Substitutions in an antibody Fv directed at a DUF5615 family PIN-like protein

A loop tryptophan, set between helices bearing glutamates, marks the binding site on the target, a bacterial DUF5615 family PIN-like protein. The site continues across a strand to a basic helical patch.

Target sequence: MKILLDHNLDRRLKNSLSDFECWTTQEMGWSNAQNGELLSLAEVEGFAVLLTADANIKAQQNLSGRLISVLVLRALNNRLVTHIEMLEDVRSELSKIRKGEVVEIFHR

Starting Fv: VH: EVQLVESGGGLVRPGRSLRLSCTVSGFLFYYYPMSWVRQAPGKGLEWISFIGDKKNGETKEYAASVKGRFTISRDDSKNIAYLQMNSLKTEDTAVYYCTRAVGKDSSSGYGAFFNVWGQGTTVTVSS VL: DIQMTQSPSSLSASVGDRVTITCRTSQDISDKLAWYQQKPGKAPKLLIFDADDLRTGVPSRFSGSGSGTVFTLTISSLQPEDFAAYYCQQYYNFPPTFGQGTRLEIK

Co-folded model of the target and the binder:
Amino acid sequence: MKILLDHNLDRRLKNSLSDFECWTTQEMGWSNAQNGELLSLAEVEGFAVLLTADANIKAQQNLSGRLISVLVLRALNNRLVTHIEMLEDVRSELSKIRKGEVVEIFHR
Amino acid sequence: EVQLVESGGGLVRPGRSLRLSCTVSGFLFYYYPMSWVRQAPGKGLEWISFIGDKKNGETKEYAASVKGRFTISRDDSKNIAYLQMNSLKTEDTAVYYCTRAVGKDSSSGYGAFFNVWGQGTTVTVSS
Amino acid sequence: DIQMTQSPSSLSASVGDRVTITCRTSQDISDKLAWYQQKPGKAPKLLIFDADDLRTGVPSRFSGSGSGTVFTLTISSLQPEDFAAYYCQQYYNFPPTFGQGTRLEIK
């Protein structure tokens, strides 16, 4: 499963997802891409999931018919340590997420 | 699959012209800046030219060694980048690599690193 | 133009060795440094960007460090496939410039 970390995540998070093929928007050159364009860029290059902290993507984007899915991390802050604490839930959702789906994961 | 395939290399005499093509696939070409990097036999890497995407003005940059002689261009509808090389010199003899470039921040004017490379095409300029 | 000086220019080492290659720059480039590997007859391959960010798919035995004017590439346990040329490249300003290269050979 090929996963893309959005630029609103700490790119060091990929080091804690080494069990997946996890890429960053920074290494792809997509740090300035808006959500619709980012999804198109990622889909064409074979990404299955966009991992993001952008809470607006669910309301703004219709992924029906797309090959890429979105997993949104929702937390009180977006620190690396907070997102690392969510990774068990992330792995669980990655095992069951369907094409074109937007799924939110909440941190307490 | 992301691919960059260079073509158009060959043997030419000094003072002549040659056009290199870089045909791309597996990514949205219009989004990316592109660059050419060359390597003379037994030597290191030399950046020679850069072309930006249209959204950022399709800016063109050249190394001093080729400025005024080489022209970079792109045709986004065909997924091809070009390098027109005029007034070729023996010191232009090299393998020419097409590269996909990544700028740190397009608004800051920073340069680029090269995240995808083609296999290269050889240009030999000899009497 | 920003000058890039690599050391050593060549290095002989054995499988399993820890090796370090240094890149020095003529001015402060922040973290805007990339490392490339090139095997004989092949195109260069990006290993590291932003001084210490490992490109996905590159083995974890590779690491980068540094900021400003001095940068290092380290291979923690050399493997047979690591015998290659290595180049640093700055992208702080145009023109992008490369180091002269370091050839890593099997002892």

All structures and binding effects are computed rather than measured, and may be mistaken. The prefixes H: and L: denote the binder's heavy and light chains, and unprefixed residues belong to the target. Numbering is sequential along each chain, not by an antibody scheme. Each variant is compared with its parent, the best design at that point.

1. H:Y30H and L:R55F replace a CDR-H1 tyrosine that grazes Glu37 and a CDR-L2 arginine that rests against Trp23. Their predicted effect on binding is negative, and the parent is retained. H:His30 has no stable partner, L:Phe55 contacts Trp23 and Glu27, and nearby L:Asp53 loses its salt bridge to Lys14. Either substitution could be responsible.

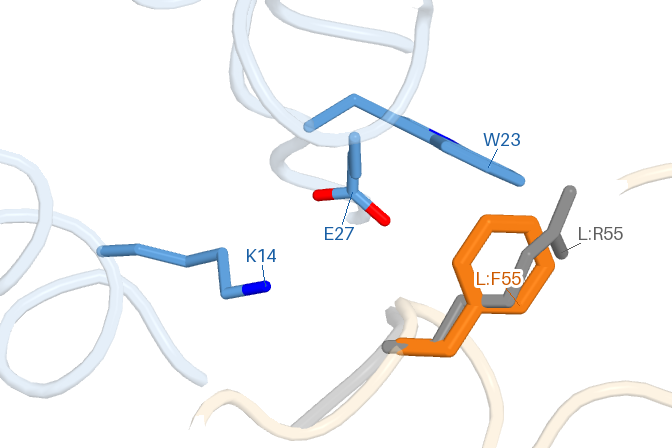
L:R55F beside Lys14, Trp23 and Glu27, with the old side chain gray, the new one orange and target residues blue. Dashes in these pictures mark polar contacts in a single prediction; some don't hold up in repeat predictions, and the text doesn't count them.

2. L:T56V alters a CDR-L2 threonine that lies against Trp23 and hydrogen-bonds to Lys14, Glu27 and the Cys22 backbone, while its own backbone also bonds to Glu27. Our model suggests that the substitution hinders recognition of the target. Valine touches Glu21 and Trp23 but forms no hydrogen bonds, and L:Phe49 loses contact with Gln26. Since valine is close to threonine in size, the missing hydroxyl is the likely cause.

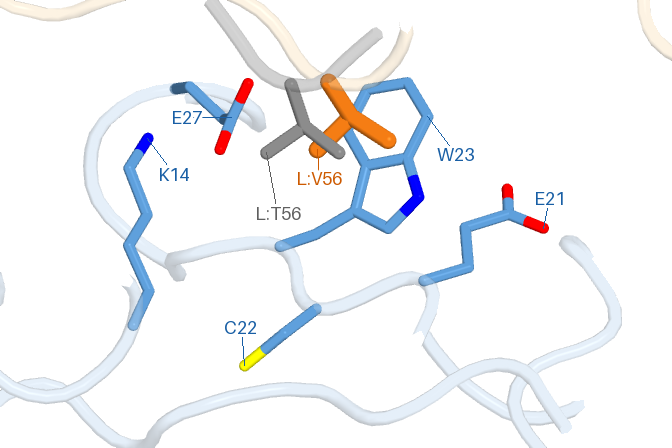
L:T56V with Lys14, Glu21, Cys22, Trp23 and Glu27.

3. In CDR-H1, H:G26D changes a glycine at the fringe of Val44 and Glu45, and H:Y32L changes a tyrosine that leans on Trp30 and hydrogen-bonds to it and to Glu45. This variant's predicted binding is far weaker than the parent's. No reliable complex emerges, so new contacts cannot be assigned. Leucine's nonpolar side chain or an added negative charge near Glu45 could each contribute.

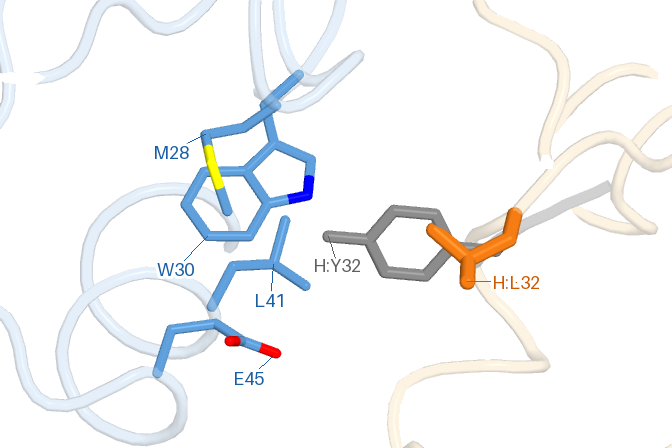
H:Y32L with Met28, Trp30, Leu41 and Glu45.

4. L:T56K puts lysine in place of the threonine that links Lys14, Cys22 and Glu27. The prediction is that it may render the binder far less potent than the parent. The binding arrangement becomes uncertain. A long, positive side chain probably cannot reproduce the hydroxyl's short-range bonds, and it may repel Lys14.

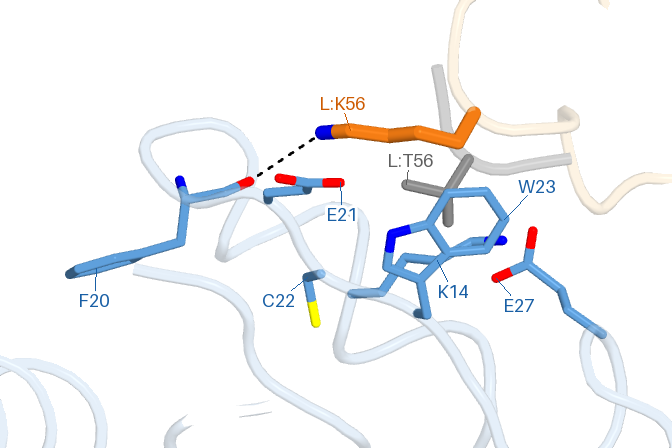
L:T56K with Lys14, Cys22, Trp23 and Glu27.

5. H:Y31V shortens a CDR-H1 residue whose ring lies against Trp30, Ala33, Glu37 and Leu41. Versus the parent, the variant is predicted to bind far worse. It has no dependable placement on the target. Valine is probably too small to cover the surface that the flat aromatic ring spans.

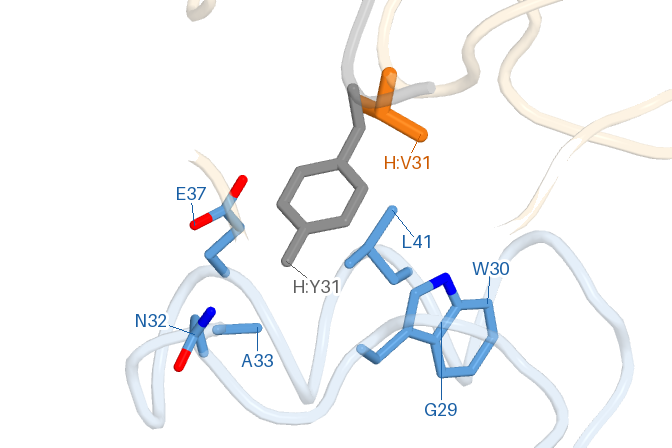
H:Y31V with Trp30, Ala33, Glu37 and Leu41.

6. L:L54K, at a CDR-L2 position whose backbone hydrogen-bonds to Lys14, is combined with L:T56V, at the threonine bonded to Lys14, Cys22 and Glu27. The computed effect on binding is negative. L:Lys54 keeps the backbone bond, while L:Val56 contacts Glu21 and Trp23 and bonds to Glu27 only through its backbone. Because L:T56V is also unfavorable alone, loss of the hydroxyl may suffice to explain this result.

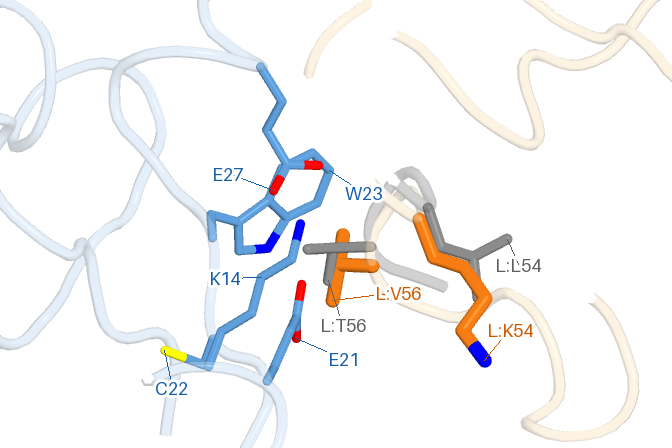
L:L54K and L:T56V with Lys14, Glu21, Cys22, Trp23 and Glu27.

7. H:L28R replaces a CDR-H1 leucine seated on Ser40, Leu41 and Val44, and H:N115G removes a CDR-H3 side chain bonded to the Glu27 backbone. Our model suggests that the pair severely hinders recognition. The resulting complex is too uncertain to interpret. Arginine may suit the largely nonpolar helix face poorly, and glycine may loosen CDR-H3 as well as forfeit the bond, but these effects are not separated.

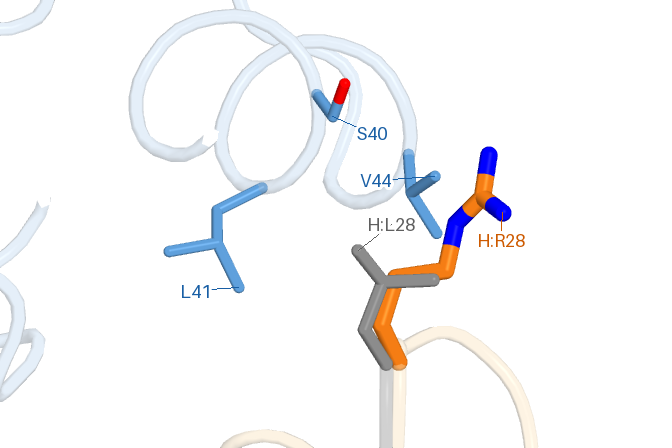
H:L28R, laid onto the parent's pose, with Ser40, Leu41 and Val44.

8. L:F49K changes a framework phenylalanine lying over Gln26 and Glu27, and L:D50W changes the CDR-L2 aspartate that forms a salt bridge with Arg11. Modelled binding for this variant is far weaker than that of the parent. No trustworthy binding geometry is obtained. Lost aromatic packing, the lost charge pair and crowding by tryptophan are all plausible causes.

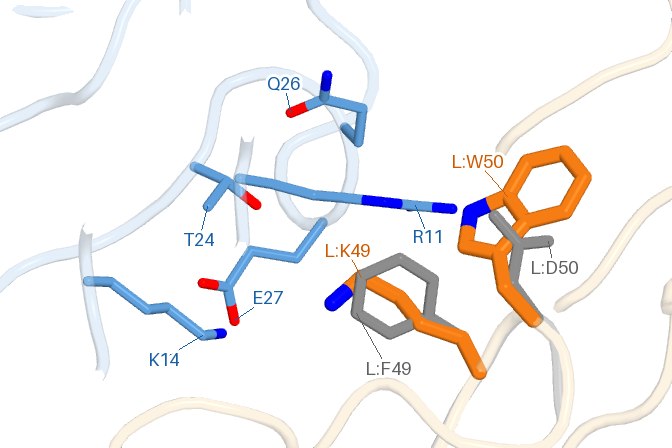
L:F49K and L:D50W, laid onto the parent's pose, with Arg11, Gln26 and Glu27.

9. H:Y31F removes the hydroxyl from the tyrosine that covers Trp30, Ala33, Glu37 and Leu41. It is expected to leave the binder about as potent as the parent, and it is not carried forward. Phenylalanine contacts the same residues. Together with the valine result, this suggests that the ring supplies most of this position's contribution.

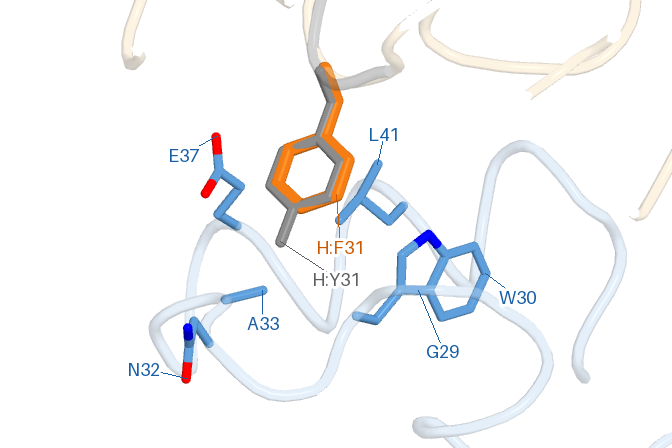
H:Y31F with Trp30, Ala33, Glu37 and Leu41.

10. H:Y30T replaces the tyrosine that only brushes Glu37. Versus the parent, it binds worse in the prediction. Threonine makes no persistent contact, and L:Asp53 loses its packing against Arg11. The local contacts do not readily explain the decline, although the tyrosine may help to shape CDR-H1.

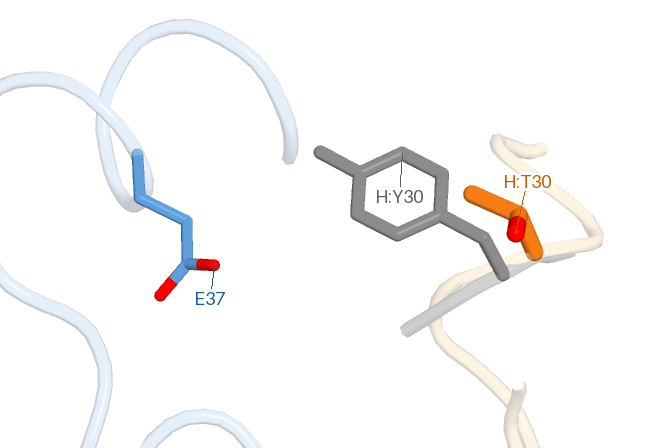
H:Y30T with Glu37.

11. L:D31N neutralizes a CDR-L1 residue with no lasting target contact, and L:L54Q replaces the leucine whose backbone bonds to Lys14. The predicted effect on binding is positive, and this variant becomes the parent. L:Asn31 still lacks a regular partner, and L:Gln54 keeps the backbone bond. These unchanged contacts do not account for the gain, and neither substitution can be credited alone.

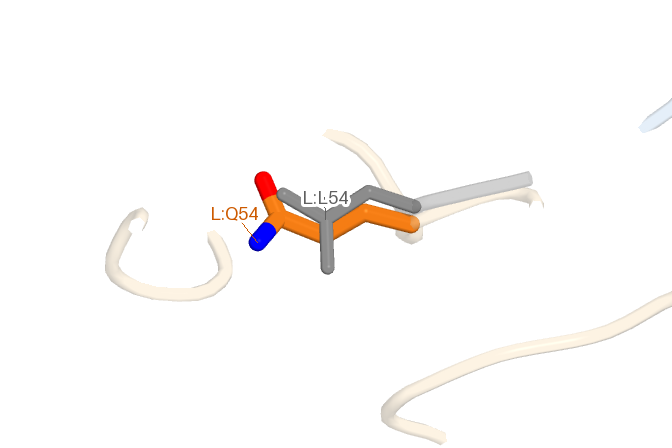
L:L54Q, with no target residue near enough to be drawn.

12. H:Y32H changes the tyrosine bonded to Trp30 and Glu45, and H:K104S changes a CDR-H3 lysine without a stable target partner. Our model suggests that the pair enhances recognition, and both pass into the new parent. H:His32 keeps the hydrogen bond to Trp30 but not the one to Glu45, and neither it nor H:Tyr31 now packs against Trp30. A compact polar ring thus appears adequate here. The contacts leave the improvement unexplained, and it may stem from either substitution.

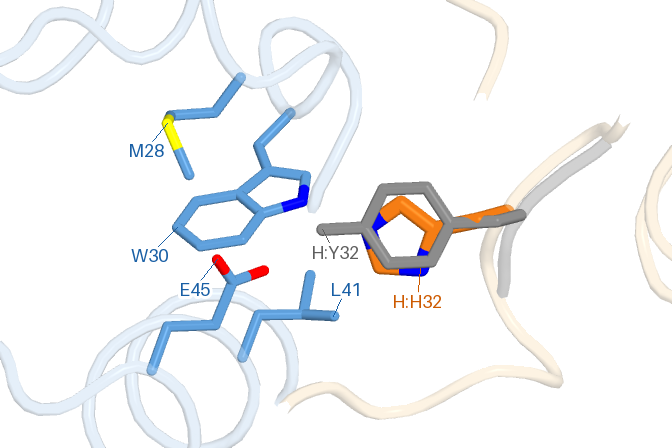
H:Y32H with Met28, Trp30, Leu41 and Glu45.

13. H:F27K replaces a CDR-H1 ring resting on Glu45, and H:Y31Q replaces the ring that now contacts Glu37 and Leu41. Together they are predicted to render the binder far less potent than the parent. The Fv cannot be positioned with confidence. Loss of aromatic packing is a likely reason, consistent with H:Y31V, although H:F27K may share responsibility.

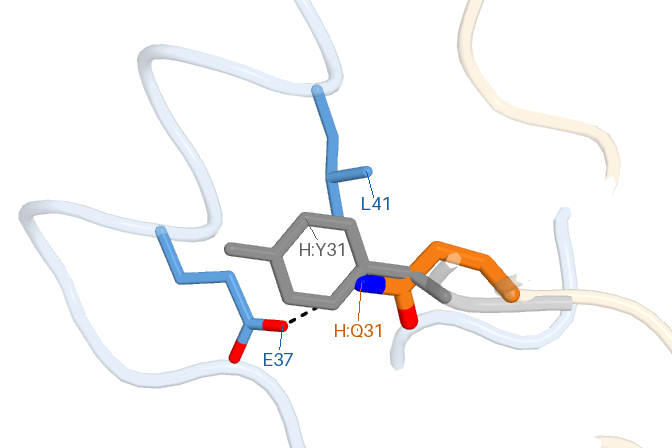
H:Y31Q with Glu37 and Leu41.

14. L:D53Y replaces a CDR-L2 aspartate that lies against Arg11 and forms salt bridges with Arg11 and Lys14. Versus the parent, the variant is predicted to bind better, and it is carried forward. Tyrosine contacts Arg11, Lys14 and Thr24 and hydrogen-bonds to the Arg11 backbone. Elsewhere, H:Tyr31 regains Trp30 and Ala33 and bonds to the Ala33 backbone, while L:Arg55 loses its packing on Trp23. A ring laid along the aliphatic stems of the basic residues may be worth more than salt bridges that compete with water.

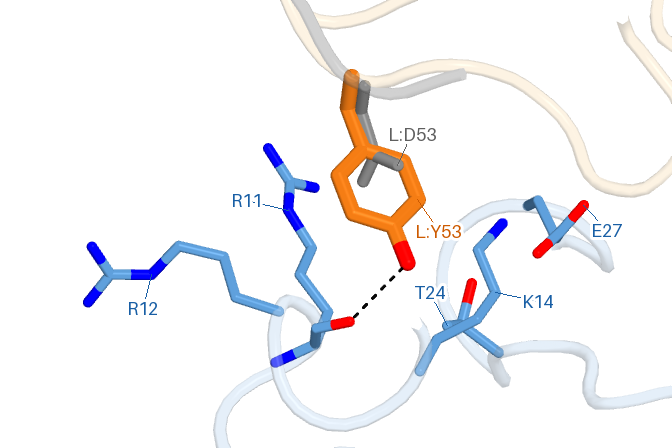
L:D53Y with Arg11, Lys14 and Thr24.

15. L:R55K exchanges one basic residue for another at a position that now only skims Lys14, Trp23 and Glu27. Computed binding for this variant is on par with that of the parent, which is retained. Lysine makes the same marginal contacts, suggesting that arginine's guanidinium group has no special role here.

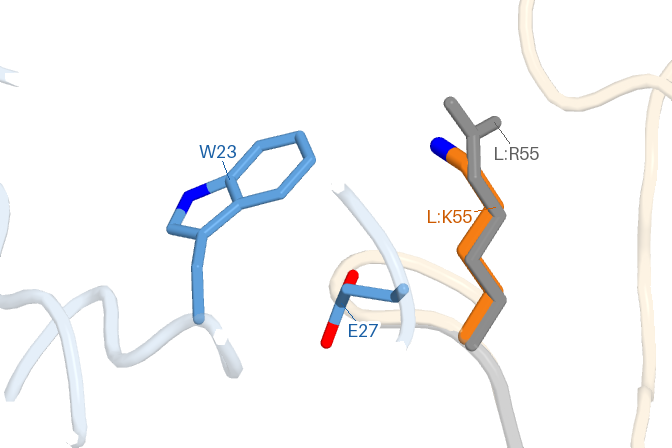
L:R55K with Trp23 and Glu27.

The best design overall is variant 14, which carries H:Y32H, H:K104S, L:D31N, L:D53Y and L:L54Q. Its predicted binding is far better than that of the starting Fv, and its interface is modelled with confidence.

Final Fv: VH: EVQLVESGGGLVRPGRSLRLSCTVSGFLFYYHPMSWVRQAPGKGLEWISFIGDKKNGETKEYAASVKGRFTISRDDSKNIAYLQMNSLKTEDTAVYYCTRAVGSDSSSGYGAFFNVWGQGTTVTVSS VL: DIQMTQSPSSLSASVGDRVTITCRTSQDISNKLAWYQQKPGKAPKLLIFDADYQRTGVPSRFSGSGSGTVFTLTISSLQPEDFAAYYCQQYYNFPPTFGQGTRLEIK

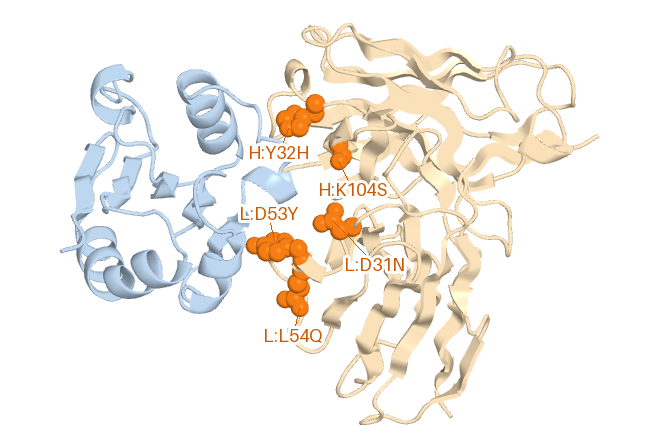
The final complex, with the target pale blue, the binder pale orange and side chains that differ from the start shown as orange spheres.

The predictions favor an interface carried mainly by CDR-H1 and CDR-L2. Around Trp30 and Leu41, they favor an aromatic ring at H:31, either tyrosine or phenylalanine, and a polar ring at H:32 that can hydrogen-bond to Trp30. The best design also retains nonpolar H:Leu28 and H:Phe27 against the adjoining helix. The acidic residues of that helix have polar partners, with H:Tyr30 and H:Lys55 meeting Glu37 and H:Arg100 meeting Glu45.

On the light-chain side, the predictions favor the small hydroxyl-bearing L:Thr56 among Lys14, Cys22 and Glu27, and tyrosine over aspartate at L:53. L:Asp50 remains paired with Arg11, and L:Phe49 covers Gln26 and Glu27. L:54 binds through its backbone, and L:55 accepts lysine as well as arginine. The predictions argue against valine at H:31, threonine at H:30, and valine or lysine at L:56. Introducing charge at H:26, H:27, H:28 or L:49 also warrants caution, although that evidence comes only from paired substitutions.